Client: How can an antibody grip a site where oily aromatic rings sit among flexible loops, exposed backbone and charged side chains? My target is a DUF1905 domain-containing protein from Clavibacter, possibly just one domain of it.

Target sequence: MDDDLPLDFTAPLEVWEARREFMTSVTVPVELGGMLQELGEAGRRGFGSVPVRVRVGLTTWRTSVFPKGDGTWMLPVKRAVRDAQALEVGGPVHVHLEPLG

Starting Fv: VH: EVQLQESGPSLVKPSQTLSLTCSVTGDSITNNLLSWIRKFPGNKLEYMGYIKKDGGIYYHPSLKSRISITRDTSKNQYYLQLNSVTTEDTATYYCARNGGEYWGQGTSVTVSS VL: DIVLTQSPATLSVTPGDSVSLSCRASQSVGLHLHWYQQKSHESPRLLIKYAFMRMSGIPSRFSGSGSGTDFTLSINSVETEDFGMYFCQQDESLPQTFGGGTKLEIK

Consultant: It has to cover greasy surface without leaving buried polar groups unpartnered. Every structure and outcome here is a computer prediction, with nothing measured. Numbering is sequential along each chain, and binder residues carry VH or VL. Each mutant is compared with the parent, the best design so far.

Client: VH G100 in CDR-H3 only grazes the target's F47. What does G100A do to binding?

Consultant: Predicted binding is essentially unchanged, so the parent stays. Alanine also just grazes F47, and its methyl seems to add nothing useful.

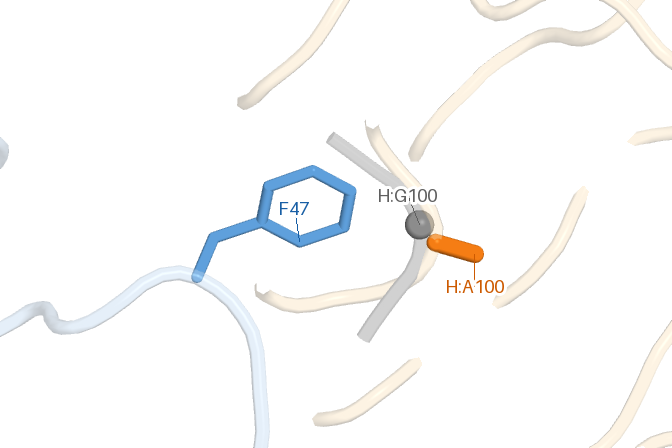
VH G100A beside target F47, with the old side chain gray, the new one orange and target residues blue. Each close-up shows one of several predicted models, with close polar atoms joined by dashes; the text counts only contacts that most of the models share.

Client: VH Y50 in CDR-H2 brushes the target's R44. Which way does affinity move with Y50V?

Consultant: Downward, in the prediction. No reliable pose emerges for the mutant. Such a light contact hardly explains the loss, though the large ring may support neighboring binder residues.

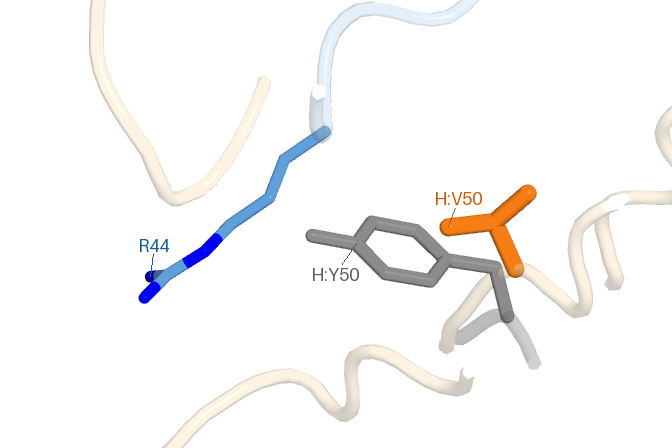
VH Y50V with target R44.

Client: VL M53 in CDR-L2 lies against the target's F66, P67, K68 and M74. How does M53L compare with the parent?

Consultant: It is predicted to underperform, and its placement is uncertain. Branched leucine may fit less easily than flexible methionine, but that is conjecture.

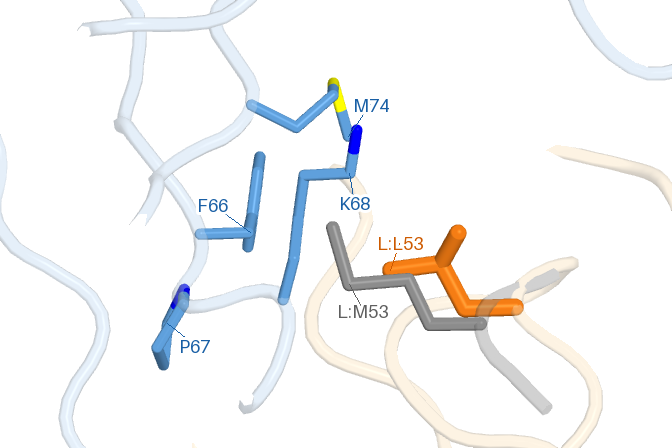
VL M53L with target F66, P67, K68 and M74.

Client: VL Y50, also in CDR-L2, packs against the target's F47, S49, F66 and P67 and hydrogen-bonds to the backbone of F47, G48 and S49. Is Y50L stronger or weaker?

Consultant: Far weaker, as modelled, with no dependable pose. Leucine lacks both the ring and the hydroxyl, so this mutant cannot tell us which matters.

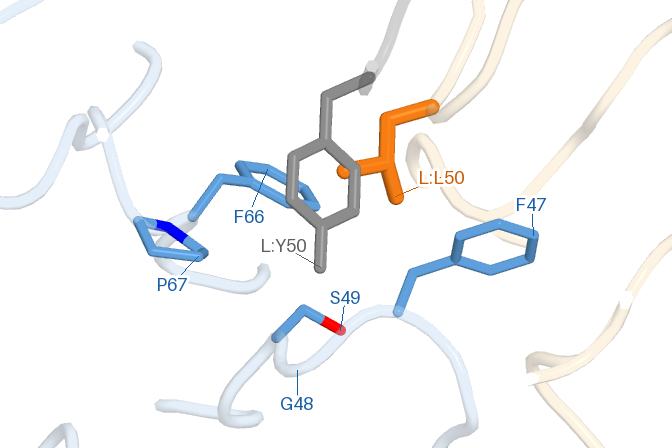
VL Y50L with target F47, G48, S49, F66 and P67.

Client: VL G30 in CDR-L1 has no lasting contact with the target. How does G30E alter the interaction?

Consultant: The computed interaction is enhanced, and this becomes the parent. Glutamate makes no lasting contact either, so contacts don't explain the gain. Its negative charge might suit this arginine-rich site.

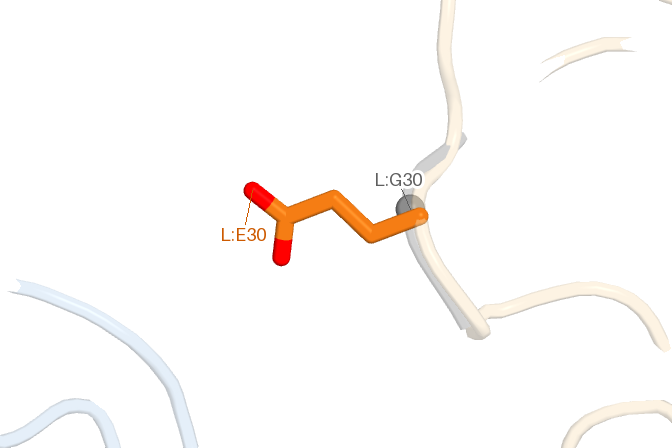
VL G30E, with no target residue close enough to draw.

Client: VH G99 in CDR-H3 lightly touches the target's G46 and F47. What does G99L do?

Consultant: It impairs predicted binding. Leucine rests against G46, but the touch on F47 disappears. Glycine's small size probably lets the two loops approach closely.

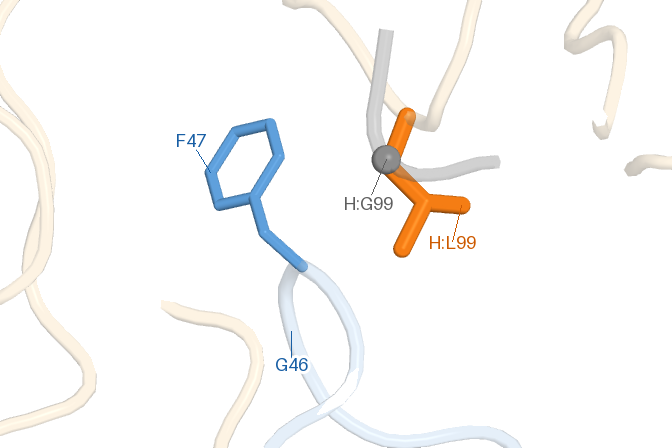
VH G99L with target G46 and F47.

Client: Next door, VH N98 skims the target's G46. Where does affinity go with N98K?

Consultant: Upward, by the prediction, so K98 is carried forward. Lysine only skims G46 and F47, while a backbone hydrogen bond appears elsewhere, between VL G64 and the target's R19. The benefit may be indirect.

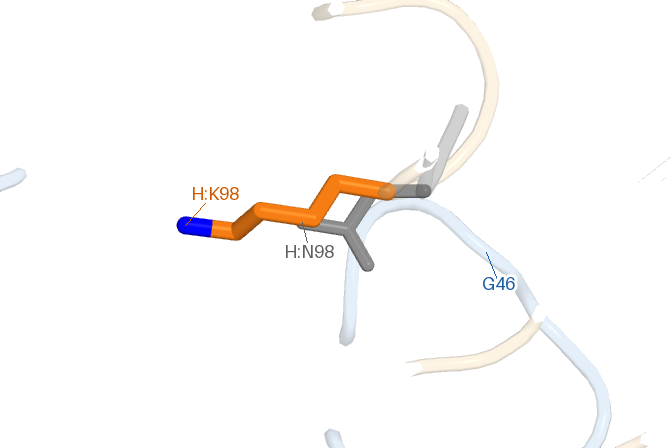
VH N98K with target G46.

Client: VL H32 in CDR-L1 hydrogen-bonds to the target's R45 and S49 and packs against R45 and F66. How does H32N compare?

Consultant: It is expected to match the parent, which stays. Asparagine keeps the S49 bond and R45 packing but drops the rest. VL E30 gains a hydrogen bond to target S64, VL D91 one to the G46 backbone, and VL L31 reaches P76, while VH L33, Y50 and K52 leave R44. These changes plausibly cancel.

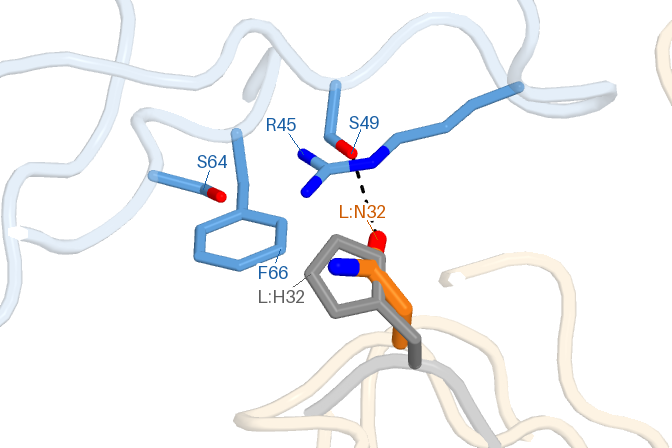
VL H32N with target R45, S49, S64 and F66.

Client: VH I29 in CDR-H1 makes no consistent target contact. Is I29V stronger or weaker?

Consultant: Neither; predicted binding is equivalent, and I29 stays. Valine also sits clear of the target. The VL G64 bond to R19 vanishes, suggesting that it matters little.

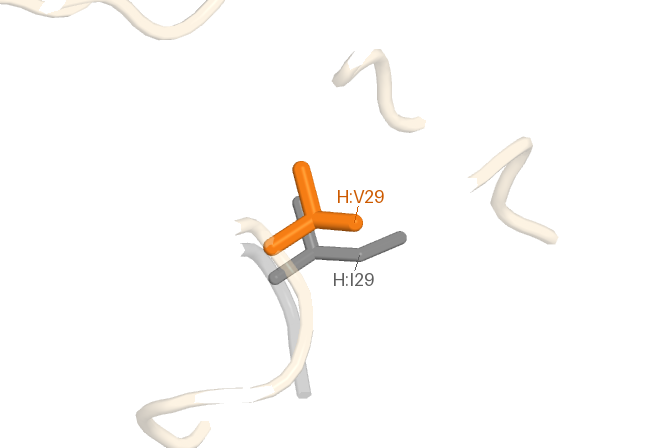
VH I29V, with no target residue near enough to show.

Client: VL Y50 still has its backbone bonds and its packing on the target's F47, S49, F66 and P67. How does Y50F alter the interaction?

Consultant: It enhances the modelled interaction, giving a new parent. Phenylalanine keeps that packing without the hydrogen bonds, and VL L94 loses contact with target R44. Given the leucine result, the ring seems to be what counts. The hydroxyl's bonds may not have repaid the cost of stripping away its water.

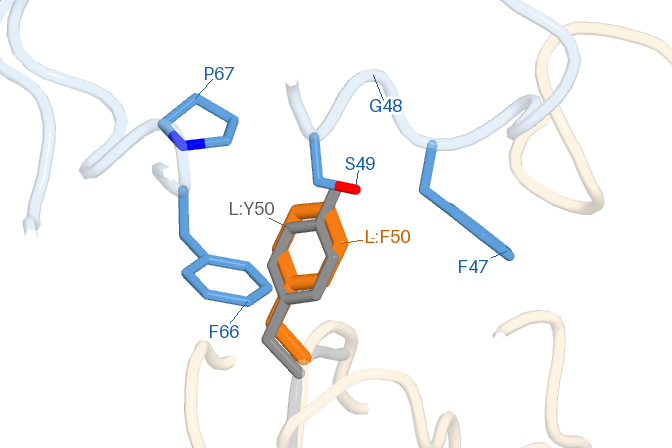
VL Y50F with target F47, G48, S49, F66 and P67.

Client: VL L31 in CDR-L1 now touches the target's F66, and VL F50 has the packing you described. What do L31M and F50M do together?

Consultant: They impair predicted binding. M31 adds target W16 and VL L94 regains R44, but M50 keeps only F47 and F66. Losing the ring is a plausible cause, though neither mutation is isolated.

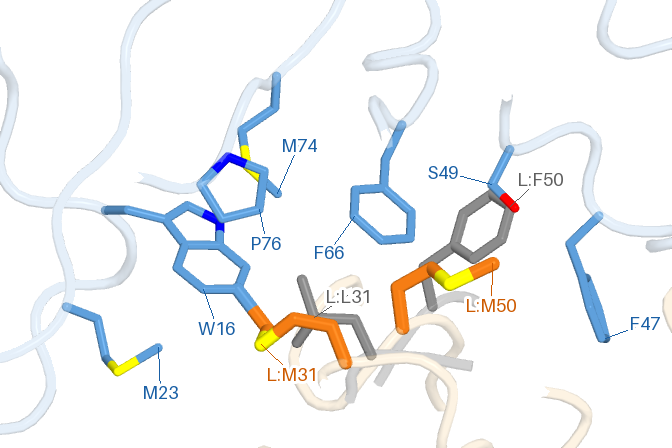
VL L31M and F50M with target W16, F47, S49, F66 and nearby residues.

Client: VH G99 now shares a backbone-to-backbone hydrogen bond with the target's G46, and VL F50 spans F47, S49, F66 and P67. Which way does affinity move with VH G99L plus VL F50L?

Consultant: Sharply downward, as computed. L99 trades the bond for packing on G46, and L50 retains only F66. New contacts from VL D91 and L94 to target R44 don't compensate. Leucine was unfavorable at each position earlier, so both probably contribute.

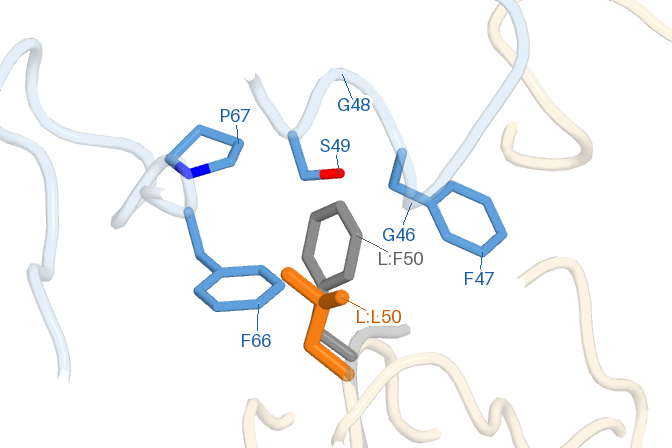
VL F50L with target G46, F47, G48, S49, F66 and P67.

Client: VL F52 in CDR-L2 leans on the target's W16 and M74. How does F52L compare?

Consultant: Its predicted binding is about level, so F52 stays. Leucine keeps W16 and loses M74, while VL L94 picks up R44. A smaller hydrophobic group apparently suffices here.

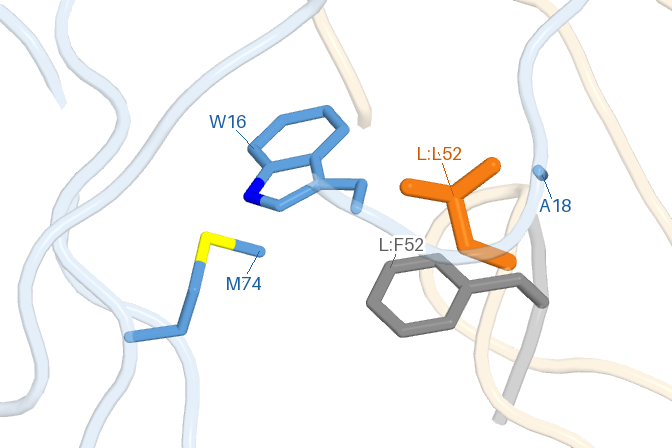
VL F52L with target W16, A18 and M74.

Client: VH L33 in CDR-H1 rests on the target's R44 and G46, and VL L31 on F66. Does VH L33V with VL L31F make a stronger or weaker binder?

Consultant: A weaker one, in the prediction. F31 spreads across target W16, M23, F66 and P76, and hydrogen bonds form from VH K52 and VL D91 to the target backbone. But V33 scarcely reaches G46, and VH L33, Y50 and K52 all lose their R44 contacts. Extra contacts needn't mean a better fit, and either mutation could be responsible.

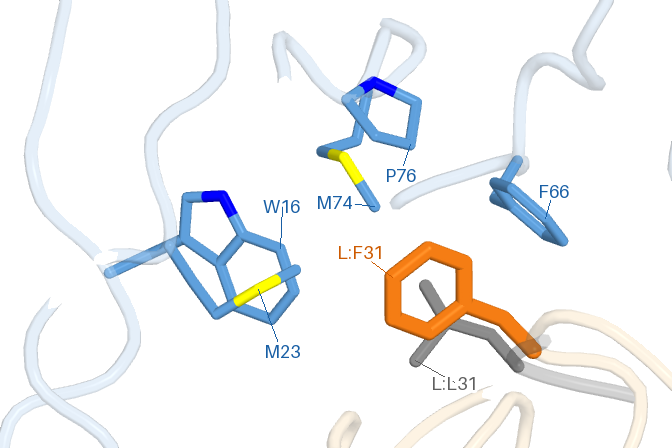
VL L31F with target W16, M23, F66, M74 and P76.

Client: VL M53 currently contacts the target's F66, P67 and K68. How does M53D alter the interaction?

Consultant: The computed interaction is about the same, and M53 stays. Aspartate only brushes P67, with no salt bridge to K68, and VL L94 again meets R44. Methionine's packing thus looks dispensable, leaving the earlier loss with leucine unexplained.

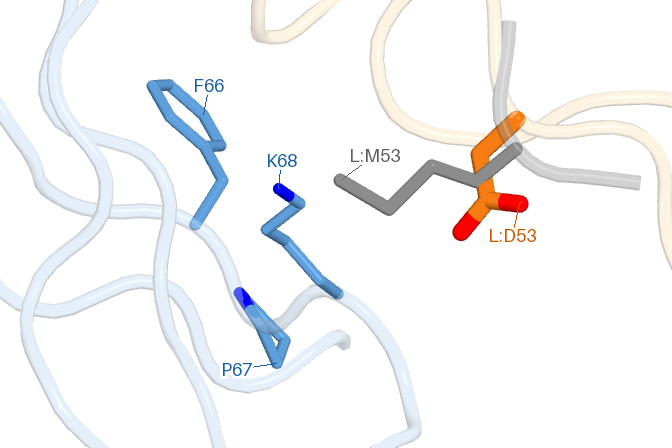
VL M53D with target F66, P67 and K68.

Client: VL H32 still engages the target's R45, S49 and F66, while VL S93 in CDR-L3 has no stable contact. What do H32N and S93D do together?

Consultant: They enhance predicted binding, and both are kept. N32 holds only the S49 bond, and D93 forms a salt bridge with target R44. VL E30 engages T63 and S64, and VH K52 bonds to the A42 backbone, while VH L33 and K52 leave R44. H32N alone was neutral in an earlier parent, which hints at the salt bridge, but S93D is never tested alone.

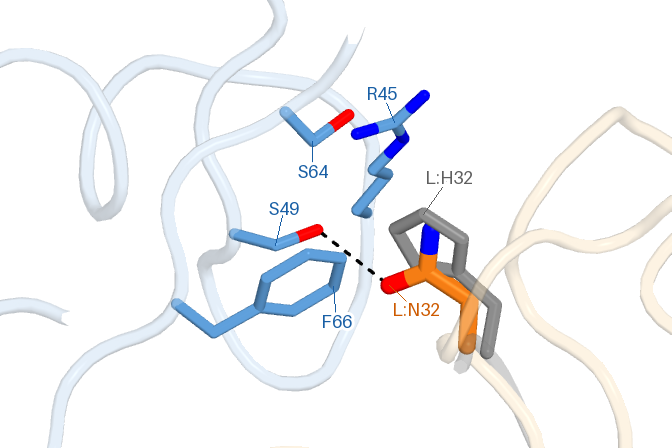
VL H32N with target R45, S49, S64 and F66.

Client: Which design is best overall?

Consultant: That last mutant, carrying VH N98K and VL G30E, H32N, Y50F and S93D. It is predicted to bind far better than the start, with a confidently modelled interface.

Its sequence: VH: EVQLQESGPSLVKPSQTLSLTCSVTGDSITNNLLSWIRKFPGNKLEYMGYIKKDGGIYYHPSLKSRISITRDTSKNQYYLQLNSVTTEDTATYYCARKGGEYWGQGTSVTVSS VL: DIVLTQSPATLSVTPGDSVSLSCRASQSVELNLHWYQQKSHESPRLLIKFAFMRMSGIPSRFSGSGSGTDFTLSINSVETEDFGMYFCQQDEDLPQTFGGGTKLEIK

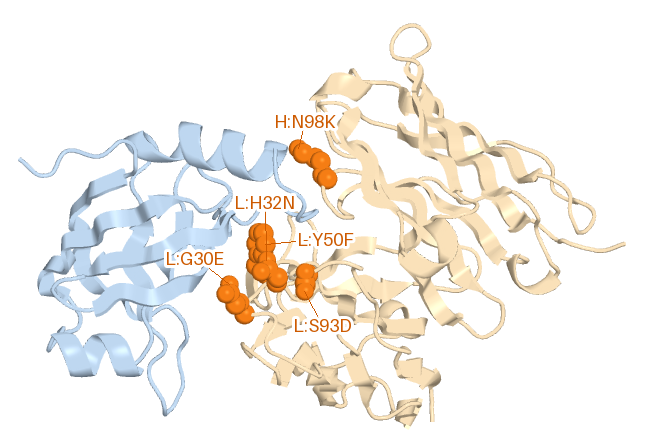
The final complex, with the target pale blue, the binder pale orange and side chains that differ from the start as orange spheres.

Client: So what does this target want from a binder?

Consultant: The predictions favor phenylalanine at VL 50, set against the target's F47, S49, F66 and P67. VL H34, L46 and K49 and VH E101 also surround F47, while hydrophobic VL 31 and 52 cover W16 and M74.

Around that core they favor complementary charges: VL E92 with target R45, VL D93 with R44 and VH K53 with E41. They also favor VL E30, now bonded to S64, a hydrogen-bonding side chain at VL 32 for S49, and lysine at VH 98, for unclear reasons. Keep glycine at VH 99 against the G46 backbone, and tyrosine at VH 50 beside R44. Avoid aliphatic replacements for the VL 50 ring, valine at VH 50, and leucine at VH 99 or VL 53.